# Editing a minibinder against a bacterial DUF192 protein

The target is a bacterial DUF192 domain-containing protein.

Target sequence: MPTRHVAIVDETTGRTLAAEARVAERFGERLRGLMFTARLRPGEGLVIVPCASIHMLGMRFPIDAVFFDRAGVVTKVVRGLRPWVGLAFAPRGTRGVAELPLGAAVETEAGHRLRFEPPL

Starting binder: DDEDEEFDKLTDKLEKTSKKLDKAIRNGDSDDELIEIAQEYQEDIKELFDFIKDDGLSEYYDEIDLIIAAFVYDFLESLIKDLKKKRKKQ

Backbone model:
């Protein structure tokens, strides 16, 4: 199946979090995440839906993670998740997570509203 | 809301322990210290999931979230076993 991509905008701050984030929807893609990926370039990312957690096993670099609900409202931000040992769980009602380059979520906070283009 | 506050408390604790382990590895702390922190981390994971199960929150987390927790728990178990085996040879 073709991999689809979305742009992610934090509408509360006006900042683009990712210009081209891949969307992982199949069980295997969701579990794999960014495992064994060499890097994320600025503007890249991964959106995992549905998902309410993140692991860092097999990761080579730290990331920022932004969890969101079905309305696109940020439920949790975890910055600087470390390779191998990182683990996070989002509160109930979370729909998915955006995995972003370190520093991409510096101004994003719980309660902010995300826009996905095209819509998820 | 009391359940949401307790959930947040348990996840904050887990994340704090994760960072503690990362720091201890980077600083080259002793094998005994790494074992202790890894065991604390396993306890944090278990505590979170016991809370989710016992307090009726299971419907908000699916199979992948359980598998993710299990992956990290098993990684920590392997780390602990390797560190203990290394200590026994000395």
């Amino acid at each position: 199946m073709p991999t689809r991509h979305v742009a992610i905008v934090d509408e509360t701050t006006g900042r683009t979090l990712a210009a081209e984030a891949r969307v992982a929807e199949r069980f295997g893609e969701r579990l794999r995440g960014l495992m064994f990926t060499a890097r994320l370039r600025p503007g890249e990312g991964l959106v995992i839906v549905p998902c309410a957690s993140i692991h860092m096993l097999g990761m080579r670099f730290p990331i920022d993670a932004v969890f969101f609900d079905r309305a696109g409202v940020v439920t949790k931000v975890v910055r600087g998740l470390r390779p191998w040992v990182g683990l996070a769980f989002a509160p109930r009602g979370t729909r998915g997570v955006a995995e972003l380059p370190l520093g991409a979520a510096v101004e994003t906070e719980a309660g902010h509203r995300l826009r996905f283009e095209p819509p998820l | 809301d009391d359940e949401d506050e307790e959930f947040d408390k348990l996840t904050d604790k887990l994340e704090k322990t994760s960072k503690k382990l990362d720091k201890a590895i980077r600083n080259g702390d002793s094998d005994d210290e790494l074992i202790e922190i890894a065991q604390e981390y396993q306890e944090d994971i278990k505590e979170l999931f016991d809370f989710i199960k016992d307090d009726g929150l299971s419907e908000y987390y699916d199979e992948i979230d359980l598998i993710i927790a299990a992956f990290v728990y098993d990684f920590l178990e392997s780390l602990i076993k390797d560190l203990k085996k290394k200590r026994k040879k000395q």

Every structure and binding outcome here is computed, and none is measured.

## D22S/D65N

Q: Binder Asp22 forms a salt bridge with target Arg82, and Asp65 hydrogen-bonds to target Ala52 and Ser53. Does D22S/D65N damage the interface?

A: Yes, predicted binding suffers badly. The mutant finds no reliable placement, perhaps because two separate polar anchors weaken together. The starting binder remains the parent sequence, on which edits are made.

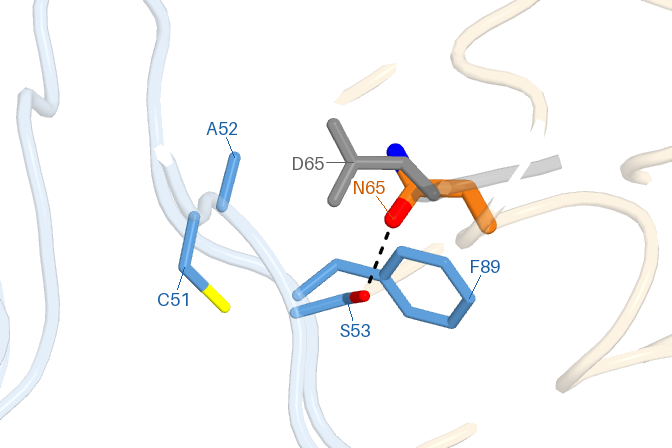
D65N near target Ala52 and Ser53, with the old side chain gray, the new one orange and target residues blue. Each close-up shows one of several predicted models, with close polar atoms joined by dashes; the discussion ignores those that don't recur across predictions.

## D4E/L14I

Q: In the binder's first helix, Asp4 pairs with target Arg92 and Leu14 rests on target Leu87. Does D4E/L14I leave affinity intact?

A: No, predicted affinity drops. Ile14 still meets Leu87, but Glu4 loses the salt bridge, and binder Ser18 no longer bonds to target Val85. Side-chain shape may matter even when chemistry is conserved.

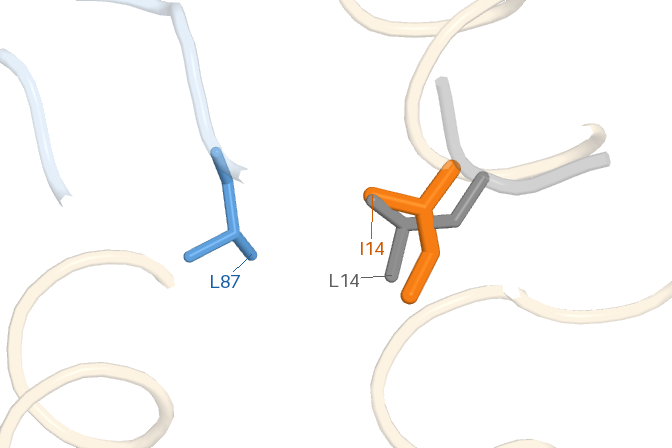
L14I beside target Leu87.

## F49E/I64S

Q: Binder Phe49 packs against target Phe89, and Ile64 against target Phe27, Arg30 and Leu31. Should I prioritize F49E/I64S?

A: No, modelled binding falls sharply. No convincing complex forms, probably because polar side chains now face two largely hydrophobic patches.

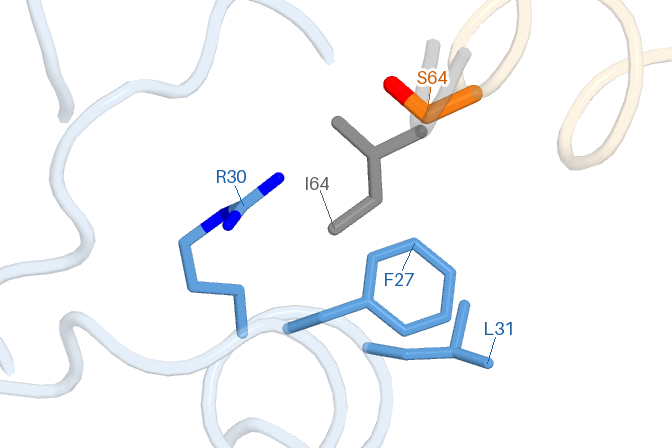
I64S near target Phe27, Arg30 and Leu31.

## T11S/F71L

Q: Binder Thr11 grazes target Lys76 and Phe89, while Phe71 lies against target Leu31 and Leu57. Is T11S/F71L worth synthesizing for tighter binding?

A: Yes, predicted binding improves, and this mutant becomes the parent sequence. Both new residues touch only lightly, but binder Leu14 and Ala69 now reach target Phe89, and Glu15 reaches target Ala88. Either smaller side chain may let the helices settle closer.

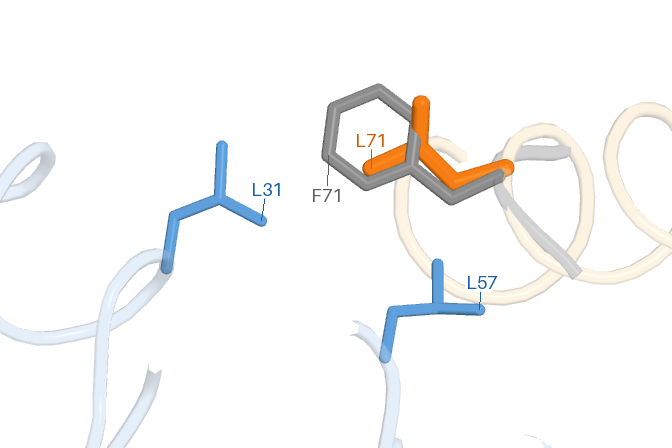
F71L beside target Leu31 and Leu57.

## L14K/Y60S

Q: Binder Leu14 covers target Leu87 and Phe89, and loop residue Tyr60 leans on target Arg92. I need a binder at least as good as the parent sequence. Does L14K/Y60S clear that bar?

A: No, it is predicted to fall far short. Lys14 and Ser60 bond to the target backbone at Leu87 and Thr94, respectively, but give up packing on Leu87 and Arg92. The new bonds probably cannot repay that loss.

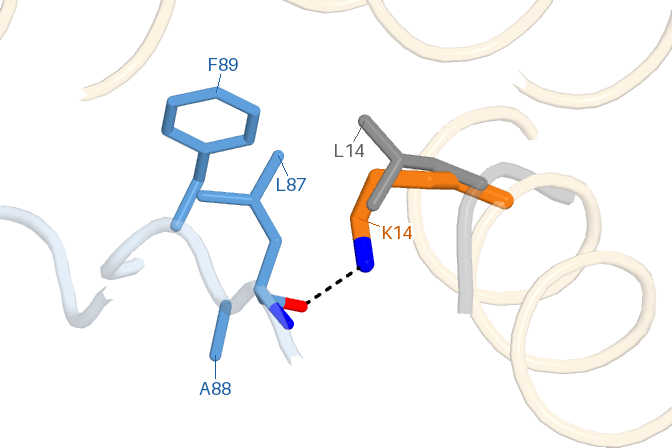
L14K near target Leu87, Ala88 and Phe89.

## D62N/D65N

Q: Binder Asp62 pairs with target Arg30, and Asp65, in the third helix, bonds to target Ala52 and Ser53. Does D62N/D65N harm the interface?

A: Yes, binding likely suffers greatly in the model. Asn62 loses the salt bridge, and Asn65 keeps its bonds to Ser53 but not Ala52. Neutral amides seem poor substitutes for one or both carboxylates.

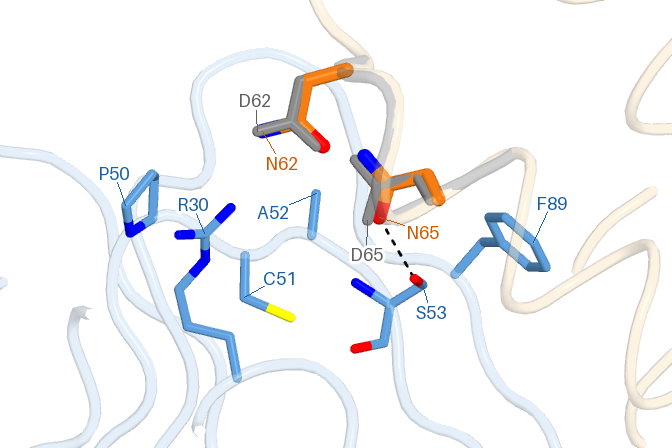
D62N and D65N near target Arg30, Pro50, Ala52 and Ser53.

## S11Y/I68M

Q: Binder Ser11 just brushes target Lys76 and Phe89, while Ile68 sits on target Ser53 and His55. Does affinity survive S11Y/I68M?

A: No, computed affinity drops steeply. Tyr11 packs against target Lys76, Ala88 and Phe89, and Met68 extends to target Leu31, Cys51 and Ile54. However, binder Glu15 loses its salt bridge to Lys76, and Leu14 leaves Phe89. The added bulk may displace more useful contacts.

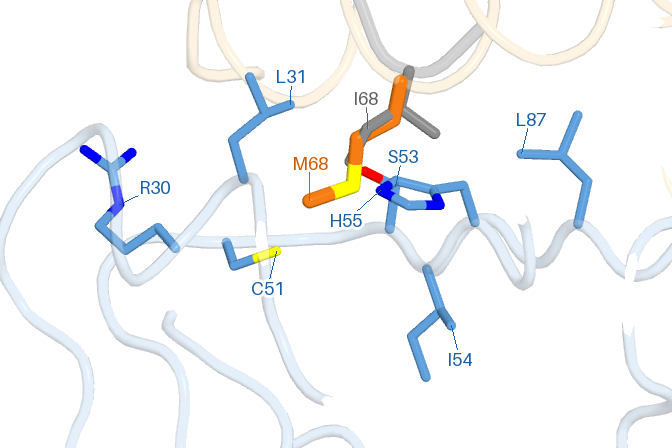
S11Y's companion edit, I68M, among target Leu31, Cys51, Ser53, Ile54 and His55.

## E3S/Y41Q

Q: Binder Glu3 now only skims target Arg92. Tyr41, in the second helix, bonds to the backbone of target Val85 and packs against Leu87. Should I put E3S/Y41Q high on my list?

A: Yes, predicted binding rises, so both edits join the parent sequence. Ser3 makes no lasting contact and Gln41 hardly reaches Leu87, but binder Ile64 gains target Cys51 and Leu71 settles on target Leu31. A small shift in seating may favor the third helix, though neither edit can be singled out.

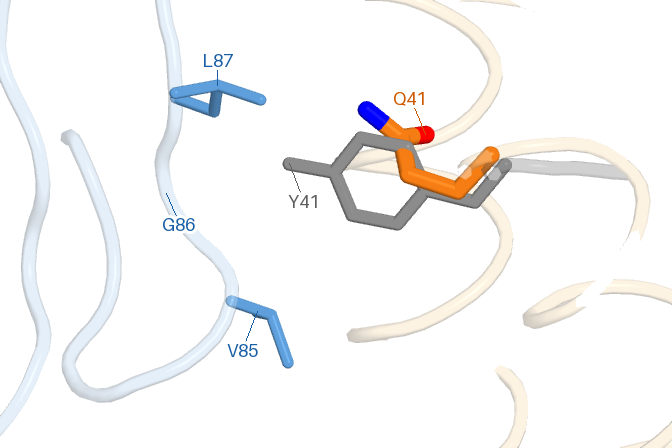
Y41Q near target Val85, Gly86 and Leu87.

## D62L/V72L

Q: Binder Asp62 holds target Arg30 by charge, and Val72 fits against target Leu57 and Leu87. Is D62L/V72L worth making for tighter binding?

A: No, it is predicted to bind much worse. Leu62 trades the salt bridge for target Pro50, and Leu72 adds target His55, while the new contacts of binder Ile64 and Leu71 vanish. Lost charge pairing or a crowded third helix could be responsible.

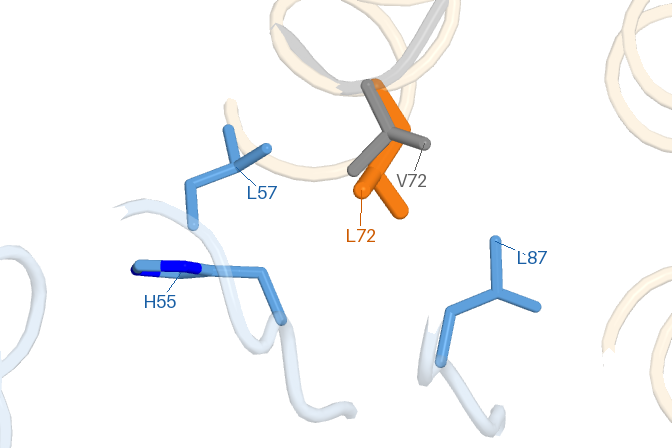
V72L beside target His55, Leu57 and Leu87.

## D44Q/Y60F

Q: Binder Asp44 has no lasting contact with the target, and Tyr60 lies against target Arg92. Does D44Q/Y60F at least match the parent sequence?

A: No, its modelled binding falls well short. Gln44 stays clear of the target and Phe60 still meets Arg92, so the edited sites explain little. Elsewhere, binder Leu14 and Phe49 lose target Phe89.

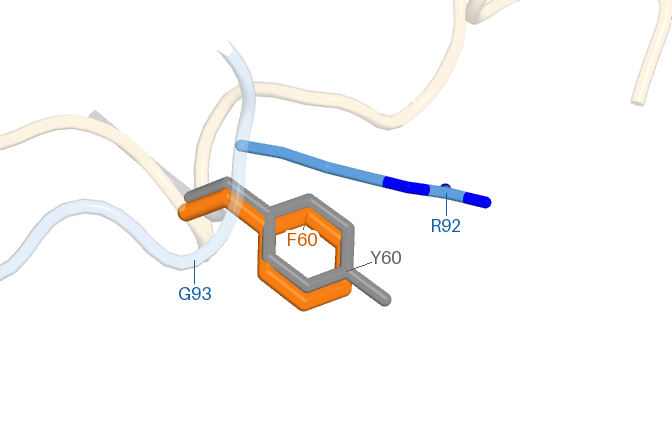
Y60F near target Arg92 and Gly93.

## F7I/I45Y

Q: Binder Phe7 spans target Phe89, Ala90 and Pro91, and Ile45 touches target Leu87. Does F7I/I45Y damage the interface?

A: Yes, predicted binding suffers severely, and no dependable pose emerges. Isoleucine may cover less than the ring at position 7, or tyrosine may crowd position 45.

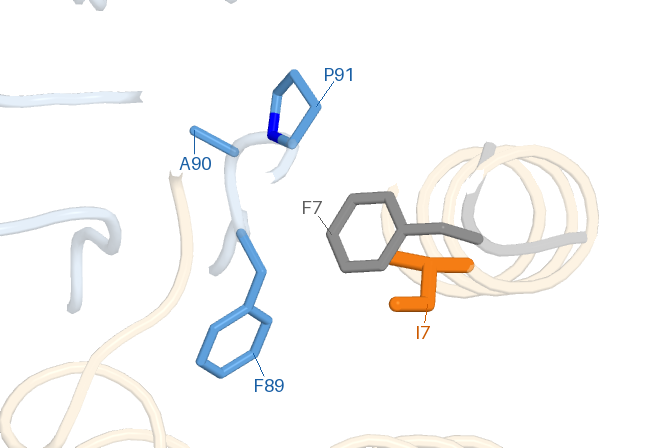
F7I near target Phe89, Ala90 and Pro91, with the mutant overlaid on the parent sequence's pose.

## D22N/Y60G

Q: Binder Asp22 pairs with target Arg82 and touches Val85, while Tyr60 rests on target Arg92. Does D22N/Y60G preserve affinity?

A: No, expected affinity drops sharply. Asn22 keeps its packing without the salt bridge, and Gly60 loses touch with the target. Weakening the hold on both arginines is a plausible cause, and glycine may also loosen the binder's loop.

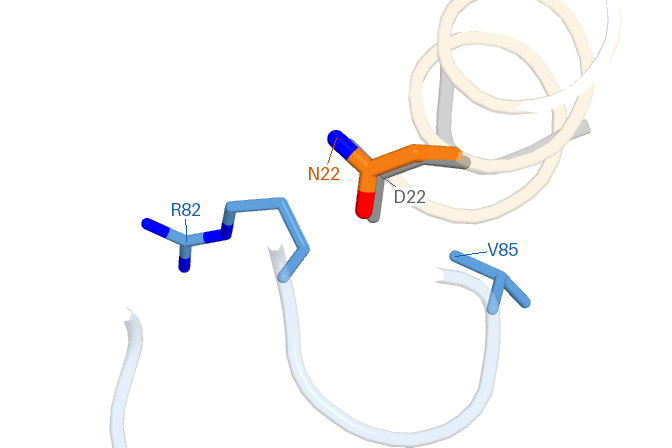
D22N beside target Arg82 and Val85.

## F7R/Y60E

Q: Binder Phe7 covers target Phe89 through Pro91, and Tyr60 meets the neighboring Arg92. Does F7R/Y60E deserve priority?

A: No, predicted binding falls a long way. Glu60 gains a salt bridge to Arg92, but binder Asp1 loses its own. Arg7 abandons the hydrophobic patch and brings positive charge near Arg92, which probably adds repulsion.

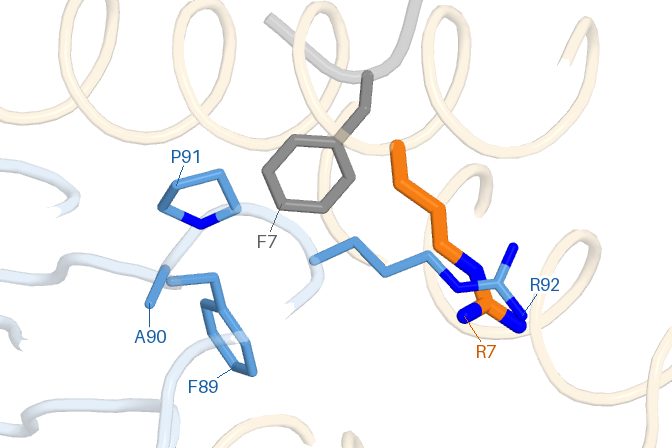
F7R near target Phe89, Ala90, Pro91 and Arg92.

## D4E/L14Y

Q: Binder Asp4 pairs with target Arg92, and Leu14 nestles against target Leu87 and Phe89. Is D4E/L14Y worth synthesizing to tighten binding?

A: No, it is expected to bind far worse, with no trustworthy pose. D4E cost less when paired with L14I, which hints that tyrosine is too bulky here, although the parent sequence has since changed.

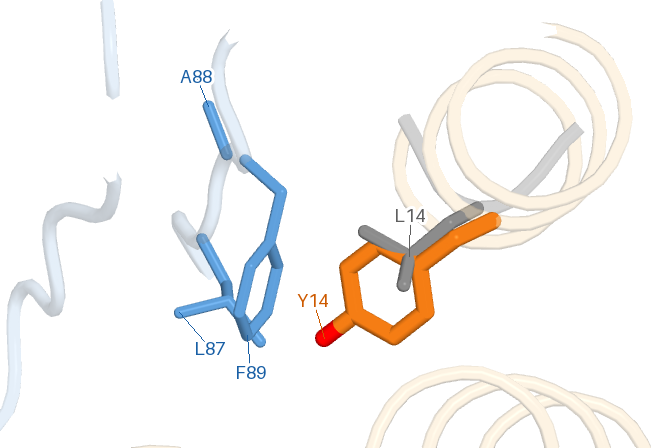
L14Y near target Leu87, Ala88 and Phe89.

## I64Y/L71M

Q: Binder Ile64 contacts target Phe27, Arg30, Leu31 and Cys51, and Leu71 also touches Leu31. Is I64Y/L71M at least as good as the parent sequence?

A: No, it falls short in the prediction. Tyr64 keeps its partners and adds a bond to the Arg30 backbone, while Met71 also reaches target Leu57. These added contacts leave the decline unexplained.

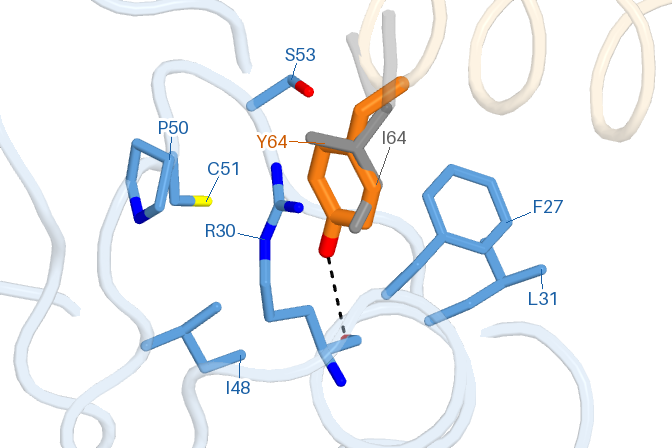
I64Y among target Phe27, Arg30, Leu31 and Cys51.

## L48V/Y61R

Q: Binder Leu48 packs against target Phe89. Tyr61 touches target Ala52 and bonds to the backbone at Ala90 and Arg92. Does L48V/Y61R hurt the interface?

A: Yes, modelled binding suffers. Val48 retains Phe89, but Arg61 makes no stable contact. Losing the tyrosine's bonds probably matters, and a new salt bridge from binder Asp55 to Arg92 appears insufficient to compensate.

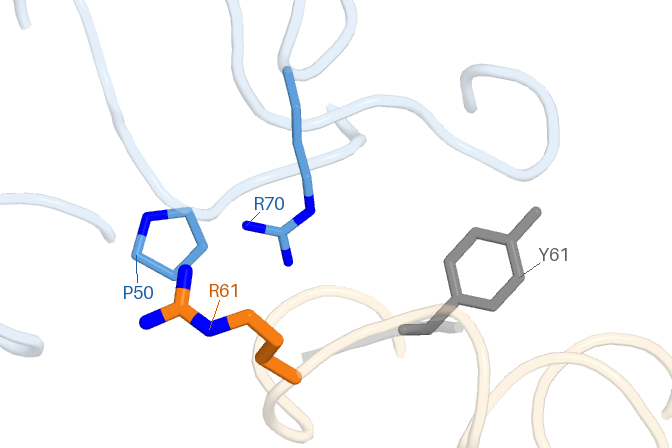
Y61R near target Pro50 and Arg70, with the parent sequence overlaid on the mutant's pose.

## D1E/Y60N

Q: Binder Asp1 forms a salt bridge with target Arg92, which Tyr60 also touches. Does D1E/Y60N leave affinity intact?

A: No, predicted affinity drops greatly. Glu1 loses the bridge. Asn60 still touches Arg92 and bonds to the target backbone at Pro91 and Gly93, but binder Tyr61 loses its bond to Arg92. The loop may have rearranged unfavorably.

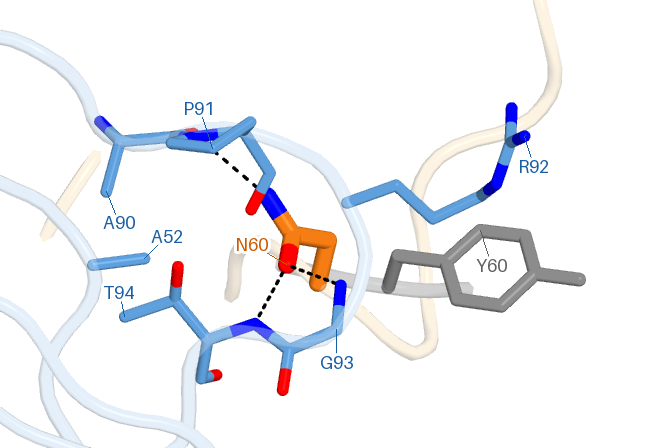
Y60N near target Pro91, Arg92 and Gly93.

## What this target wants from a binder

The best design carries E3S/T11S/Y41Q/F71L. It has a confidently modelled interface and is predicted to bind better than the starting binder.

Final binder: DDSDEEFDKLSDKLEKTSKKLDKAIRNGDSDDELIEIAQEQQEDIKELFDFIKDDGLSEYYDEIDLIIAALVYDFLESLIKDLKKKRKKQ

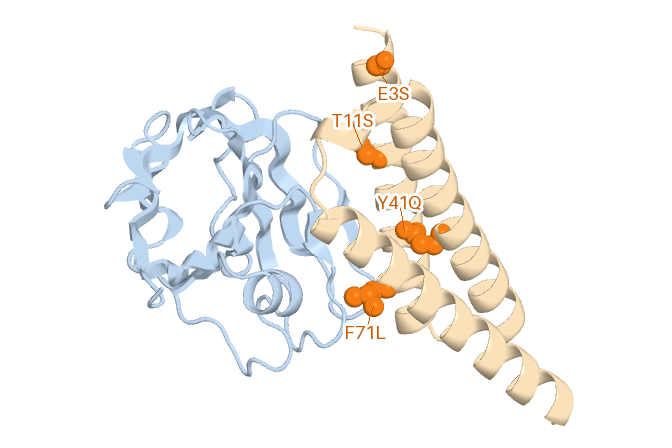
The final complex, with the target pale blue, the binder pale orange and the changed side chains as orange spheres.

The predictions favor close-fitting hydrophobic cover. Binder Phe7, Leu14, Ile45, Leu48, Phe49 and Val72 cover the target stretch from Leu87 to Pro91, while Ile64, Ile67, Ile68 and Leu71 meet the surface around target Phe27, Leu31 and His55.

Around that core, they favor acidic partners for the target's basic residues: binder Asp1 and Asp4 for Arg92, Glu15 for Lys76, Asp22 for Arg82 and Asp62 for Arg30. They also favor keeping binder Asp65 bonded to target Ala52 and Ser53, and both Tyr60 and Tyr61 beside target Arg92.

Smaller side chains at binder positions 3, 11, 41 and 71 accompany the predicted gains. The models argue against neutralizing the aspartates, putting charge on hydrophobic patches or adding bulk just to gain contacts. Because every mutant carries a pair of edits, each single-position preference remains an inference.